A lone histidine sits among leucines, tyrosines and positively charged side chains on one face of our target, a MarR family EPS-associated transcriptional regulator from Burkholderiales. What should a small helical binder offer such a surface?

The target sequence, which may be one domain of the protein: MPELSSPSAEHSAHLELLRVLEQHPEYSQRQLSRAMGVSLGKTHYLLKALLGKGWVIAQNFQRNDSKLGYLYVLTPAGVSQRFRLTRAFLARKEAEYKMLQTEIATLKGELMGRDEASPSSTAAEFKASHLT

The starting minibinder, 82 residues long: SELVEEAEREVEEMERNLEEALREGDKEDIEELAFVSSVEVIRYLDQIPESGIDDERARRLIRRARRFLDRLEEEAEKAERQ

Modelled complex:
Amino acid sequence: MPELSSPSAEHSAHLELLRVLEQHPEYSQRQLSRAMGVSLGKTHYLLKALLGKGWVIAQNFQRNDSKLGYLYVLTPAGVSQRFRLTRAFLARKEAEYKMLQTEIATLKGELMGRDEASPSSTAAEFKASHLT
Amino acid sequence: SELVEEAEREVEEMERNLEEALREGDKEDIEELAFVSSVEVIRYLDQIPESGIDDERARRLIRRARRFLDRLEEEAEKAERQ
């Protein structure tokens, strides 16, 4: 089956957009595209999804009257989802960190076990084979 | 109803904003307004219950909103071609 949208990748994209909007509600779609490093079309899709879910709303604000400005503001539901997605992302990263820690500990144990088992014996055997 | 009245006011405001953007906005302003306005109009239309369609005020709103959506698409396409 094609994986056009994995849950982890979609969660990461939603989280990134929510985080950028939290800091820069004034960003246009083109500015969001640049900030996230994704195409404008992808930005359209993501922003439309967040607006449709009710996690973000677009508010116009009257600047001095002749220029239209828009803010993309997180709703209470959007803030809740931003925290939920943050927790999920953190849990995934913590699991990855523990897996790396286990691998490092295993490798260190292999090196220390080699040294403890017979560091001088291994060195003597190596030297002996080179002389013979 | 109160929902339809609110939606009418918001559509009127969005129409005024489009006219202003056409006069003074650049290509990006028109594209952004068209995107935002279309999402907002569809959201209001989705809130109108099917039972409320028999209301003449609601039917007028729906027709106005559909025409506005068509216009938003036209202006966004014109702006993109520039």

Every structure here comes from a model, and every effect on binding is computed from those structures rather than measured. Each mutant carries one or more swaps in the binder and is compared with the parent, the best design up to that point.

## Position 80

What does E80L, near the end of helix 3, do for the starting design? Predicted binding is essentially unchanged. The model cannot place the binder reliably with either glutamate or leucine here, so there are no contacts to compare, and the starting design remains the parent.

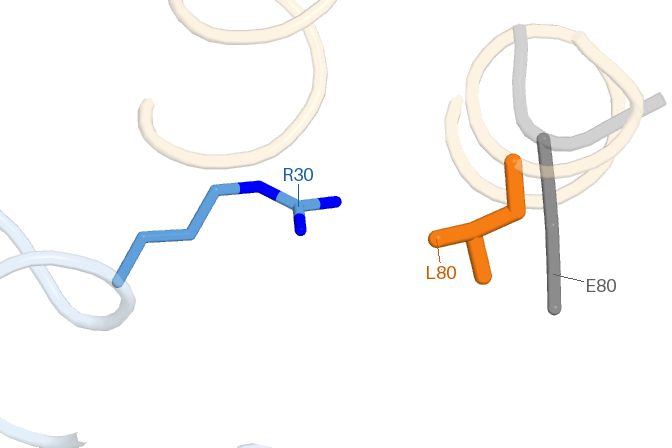
E80L with target R30; in the close-ups, the old side chain is gray, the new one orange and target residues blue. Throughout, dashed lines are the polar contacts of just the one model drawn; the text follows the consensus of the predictions, so the two can differ.

## A charge on helix 2

How about I42E, which trades a hydrocarbon side chain for an acid? This is a predicted gain. The previously unplaced binder now settles on the target, with E42 forming a salt bridge to target K48. Complementary charge plausibly helps locate helix 2. This mutant becomes the parent.

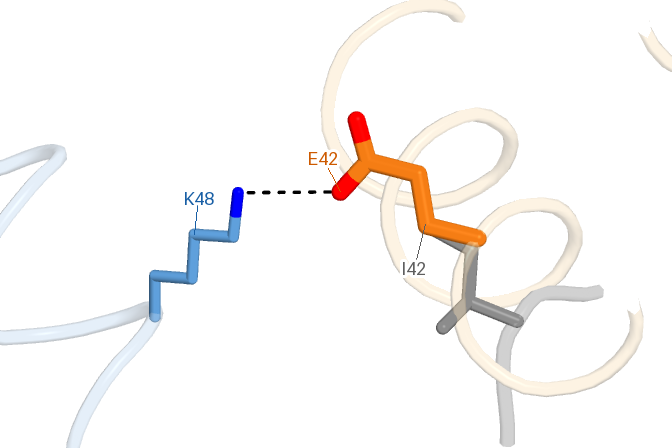
I42E beside target K48.

## Two smaller side chains

What happens if L33V and F35A trim helix 2? Predicted binding is reduced. In the parent, L33 rests against target Y70, and F35 lies among target Q29, H44, L47, K48 and L51. The mutant has no dependable placement, and we cannot divide the blame between its swaps. Neither is kept.

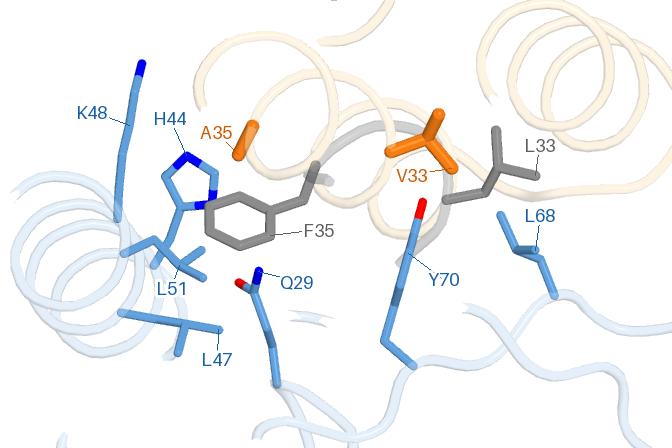
F35A and L33V with target Q29, H44, L47, K48, L51, L68 and Y70.

## Positions 24 and 35

And if F35A comes with E24R, on helix 1? The predicted gain is large, giving us a new parent. Position 24 has no lasting target contact before or after, and A35 only grazes the residues that F35 pressed against.

The binder, however, shifts. The backbones of its E31 and A79 gain hydrogen bonds to target Q29 and R30, respectively, and its E73 replaces E42 as the salt-bridge partner of target K48. Removing the ring may permit this new seating, although the effect of E24R cannot be separated out.

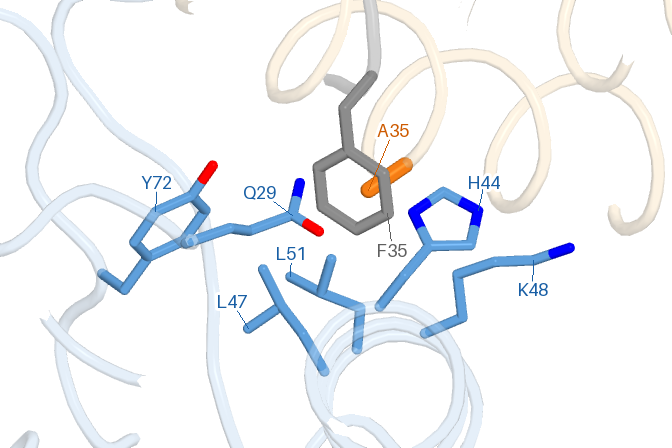
F35A among target Q29, H44, L47, K48, L51 and Y72.

## Like for like

Do two conservative swaps on helix 2, L33V and R43K, matter? Here they bring a large predicted loss and are dropped. V33 gains contact with target L68 and Y70, which L33 does not hold in this parent. But R43's hydrogen bond to the backbone of target L51 gives way to a faint touch from lysine, and binder E73 loses its bridge to target K48. The lost polar contacts may outweigh the new packing.

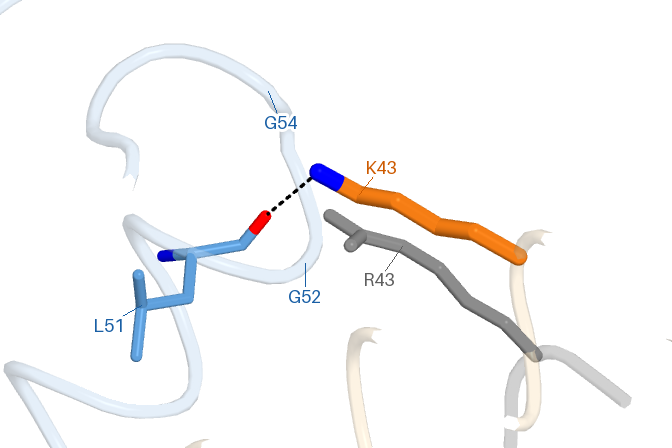
R43K near target L51, G52 and G54.

## Across helices 1 and 2

What would you expect from N17S, E32R, A35L and E42D together? The mutant is far less likely to bind, by the model, and its position becomes uncertain. The parent's E32 hydrogen-bonds to target Y72 and the backbone of target Q29, and arginine cannot accept such bonds as a carboxylate does. That is a plausible cause, though the other swaps, at positions with little or no contact, may contribute.

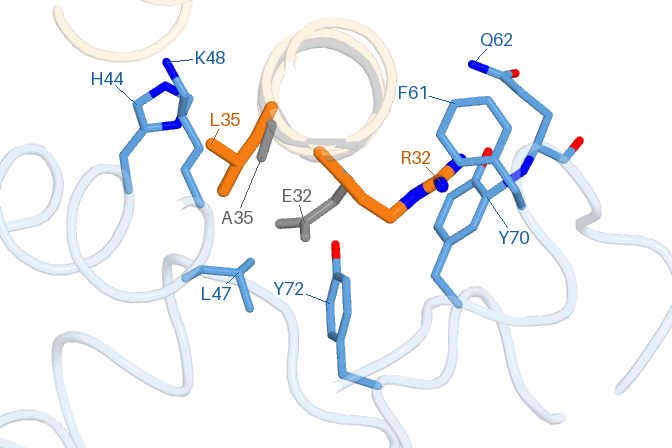
E32R and A35L, laid onto the parent's pose, with target H44, L47, K48, Y70 and Y72.

## The length of an acid

Does E32D, keeping the charge on a chain one carbon shorter, make a difference? It makes a poorer predicted binder. D32 hydrogen-bonds to both backbone and side chain of target Q29, but no longer reaches target Y72. Elsewhere, binder E31 gains packing against target R30 while binder E73 loses its salt bridge. Glutamate's reach seems to matter, and we keep it.

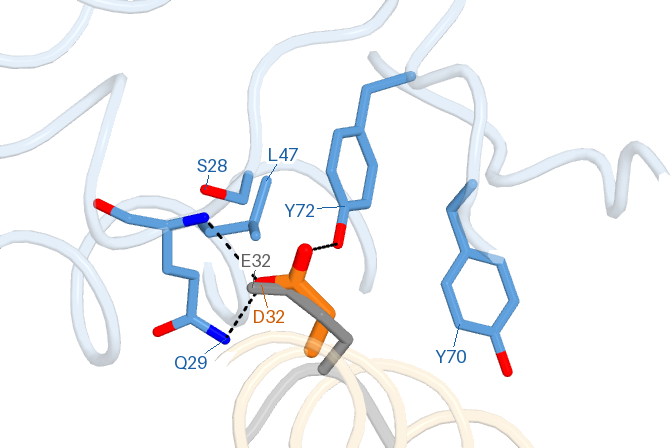
E32D with target S28, Q29, L47, Y70 and Y72.

## The acidic cluster

Suppose E28W, D29H, E31M and E32L replace the acids early in helix 2: what follows? Predicted binding is sharply reduced. The mutant, which the model cannot seat with confidence, lacks both the E31 carboxylate that pairs with target R30 and the E32 carboxylate that links target Q29 and Y72. Hydrophobic replacements probably suit this polar patch badly.

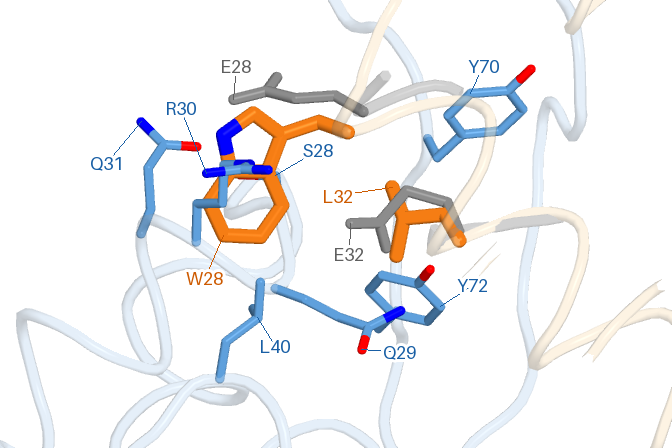
E32L and E28W, laid onto the parent's pose, with target S28, Q29, R30, Y70 and Y72.

## The middle of helix 2

How does the binder fare with A34L, A35D and V39Y, plus R24A on helix 1? It suffers a large predicted loss, and no reliable placement remains. In the parent, A34 and A35 skim the target helix bearing H44, and V39 fits against target K48 and L51. Crowding, or a charge pushed against leucines, could explain the result, but no swap is isolated.

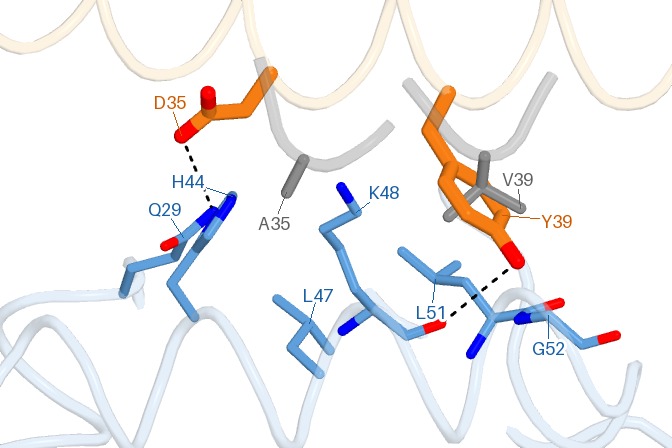
V39Y and A35D with target Q29, H44, L47, K48, L51 and G52.

## A ring at position 31

What about E31Y together with R24K? The pair is predicted to be very harmful. Position 24 stays out of contact. Y31 keeps the backbone hydrogen bond to target Q29 and leans on target Q29 and L40, but cannot form E31's salt bridge with target R30. Binder E28 takes over that bridge, while binder E73 loses its own. The rearranged charge pairs apparently fail to compensate.

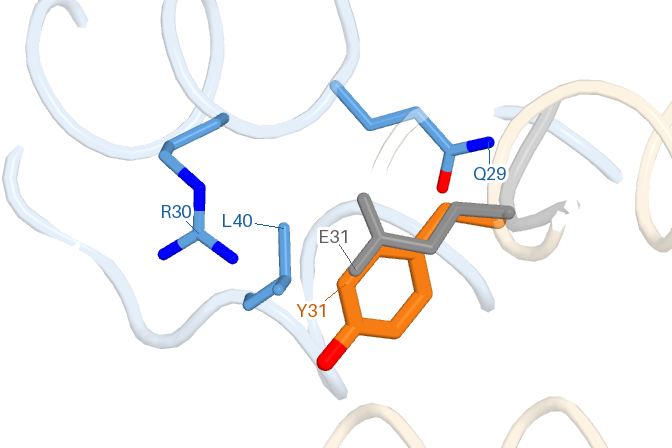
E31Y with target Q29, R30 and L40.

## Tryptophan at position 28

What does E28W do by itself? Predicted binding is reduced, so the parent stands. Both side chains lie against target R30, and the contacts alone do not explain the difference. Losing a negative charge beside that arginine is one possible reason.

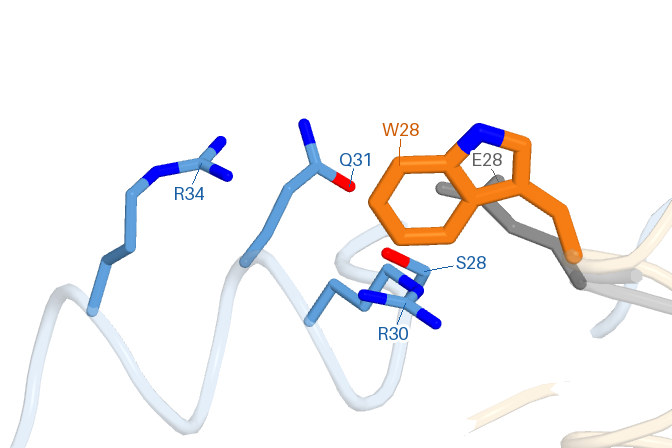
E28W with target S28, R30, Q31 and R34.

## Across helices 2 and 3

Where do K27P, E40A, R43K and E80L take us? Predicted binding is improved, and all four pass into the new parent. L80 meets target H44 as well as the L40 that glutamate already touched, a reasonable setting for a hydrophobic side chain. K43 this time preserves the hydrogen bond to the backbone of target L51. Position 27 still only brushes target R30, and position 40 makes no persistent contact.

Binder E28 also gains a hydrogen bond to target S28. The E73 salt bridge disappears, so it is evidently not essential. Credit belongs to the combination.

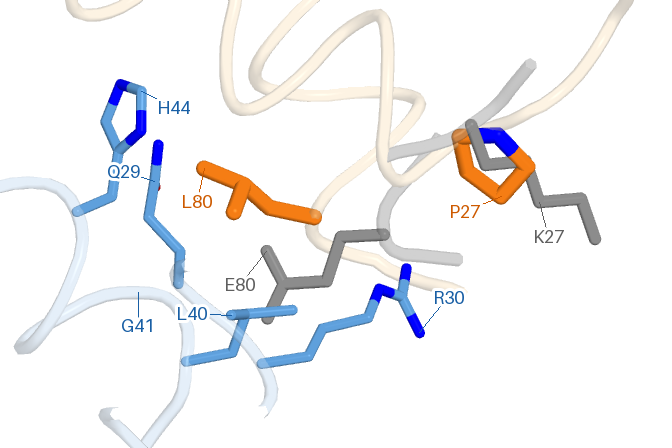
E80L and K27P with target Q29, R30, L40, G41 and H44.

## Position 33 alone

What is the effect of L33V with no accompanying swap? It is predicted to be harmless, but offers no advantage and is not kept. L33 grazes target Y70, and V33 grazes target F61 too. Since this parent already has K43, the earlier loss with that pair seems to depend on the surrounding sequence.

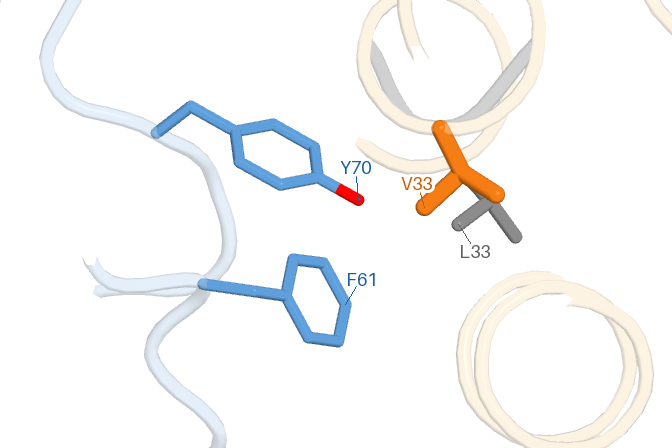
L33V near target F61 and Y70.

## Farther along helix 2

Does adding a positive charge through Q47K change anything? Predicted binding stays about level, and the parent is retained. Neither residue holds a target contact. Binder K43 loses its hydrogen bond to target L51, which suggests that this bond is dispensable.

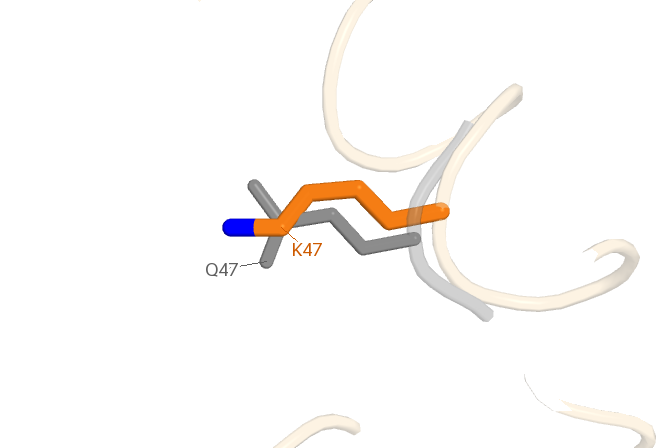
Q47K, with no target residue close enough to draw.

## Swaps in every helix

How do A21E, D29R, E31D and L80Y play out together? They give a much poorer predicted binder, with no trustworthy placement. A21 and D29 only brush target L68 in the parent, whereas E31 pairs with target R30 and L80 rests on target L40 and H44. Shortening the acid may disturb its salt bridge, but any of the four could contribute.

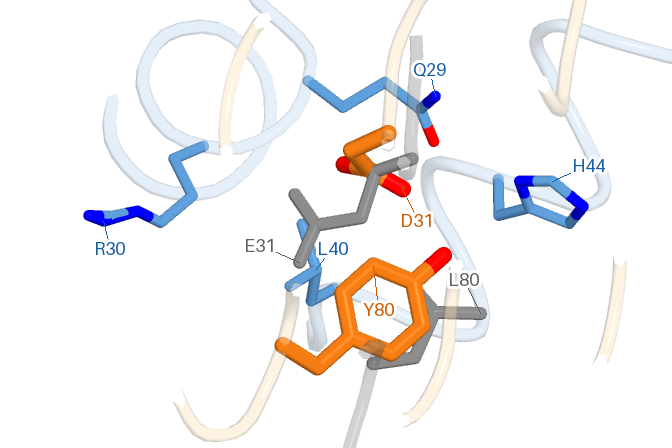
E31D and L80Y with target Q29, R30, L40 and H44.

## An acid on helix 1

Would the same shortening matter in E10D? Predicted binding is much the same. Neither acid engages the target steadily, which probably explains why length matters little here. E10 stays.

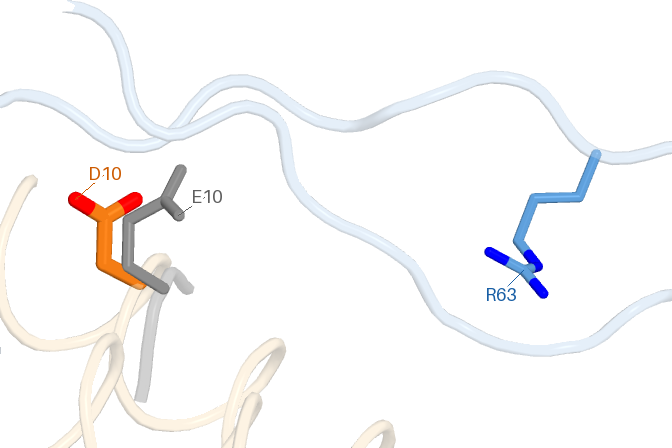
E10D with target R63.

## Amides and larger side chains

What do you make of E32Q, S37L, V39Y and K43N, all on helix 2? The predicted loss is large, and the model no longer settles on a placement. S37 has no regular partner, but the other swaps alter the residues facing target Q29, Y72, K48 and L51. Neutralizing position 32 and enlarging position 39 are both suspects, neither tested alone.

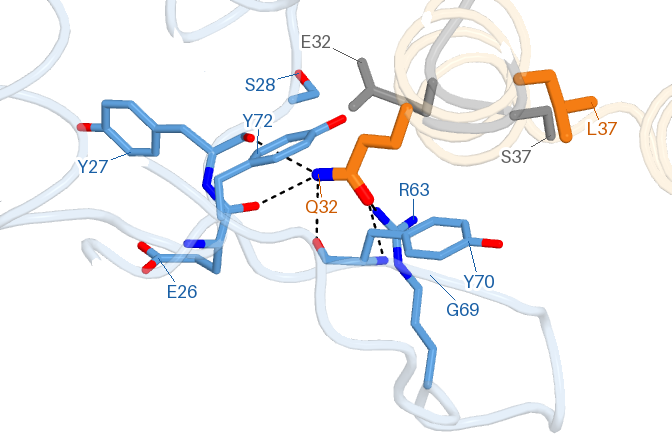
E32Q and S37L with target S28, R63, Y70 and Y72.

## Glycine and proline

What comes of E13S, D29G, V36P and L80F? Predicted binding is roughly unchanged, although glycine and proline often unsettle helices. P36 occupies valine's place against target A58, Y70 and Y72, and F80 adds target G41 to leucine's contacts. S13 gives up a salt bridge to target R63, and G29 a faint touch on target L68. Binder E28 and E31 lose hydrogen bonds, while E31 and A35 gain packing. These changes may cancel, and the parent stays.

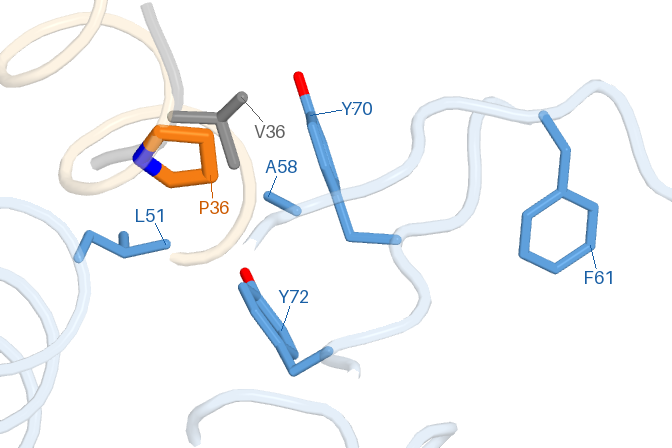
V36P with target L51, A58, F61, Y70 and Y72.

## What the target asks for

The best design overall carries E24R, K27P, F35A, E40A, I42E, R43K and E80L. It is a far better predicted binder than the start, with a confidently modelled interface.

Its sequence: SELVEEAEREVEEMERNLEEALRRGDPEDIEELAAVSSVAVEKYLDQIPESGIDDERARRLIRRARRFLDRLEEEAEKALRQ

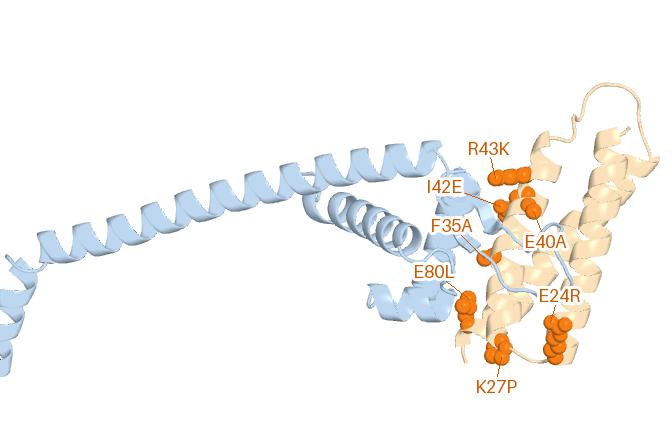
The final complex, with the target pale blue, the binder pale orange and side chains that differ from the start as orange spheres.

The predictions favor acids early in helix 2: E28 beside target S28 and R30, E31 paired with target R30, and E32 spanning target Y72 and the backbone of target Q29. Single swaps support glutamate at positions 28 and 32, while the case for 31 rests on combinations.

Farther along, they favor compact nonpolar side chains: alanine at 35, valine or perhaps proline at 36 against the target's tyrosines, and valine at 39 against target K48 and L51. On helix 3, the backbone of A79 bonds to target R30, and leucine or perhaps phenylalanine at 80 covers target L40 and H44. The links from binder E13 to target R63 and from binder K43 to target L51 appear more negotiable.

By the model, the things to avoid are stripping or shortening the acids facing the target's S28 to R30 stretch and, less certainly, combinations that put bulk or charge at binder positions 35 and 39.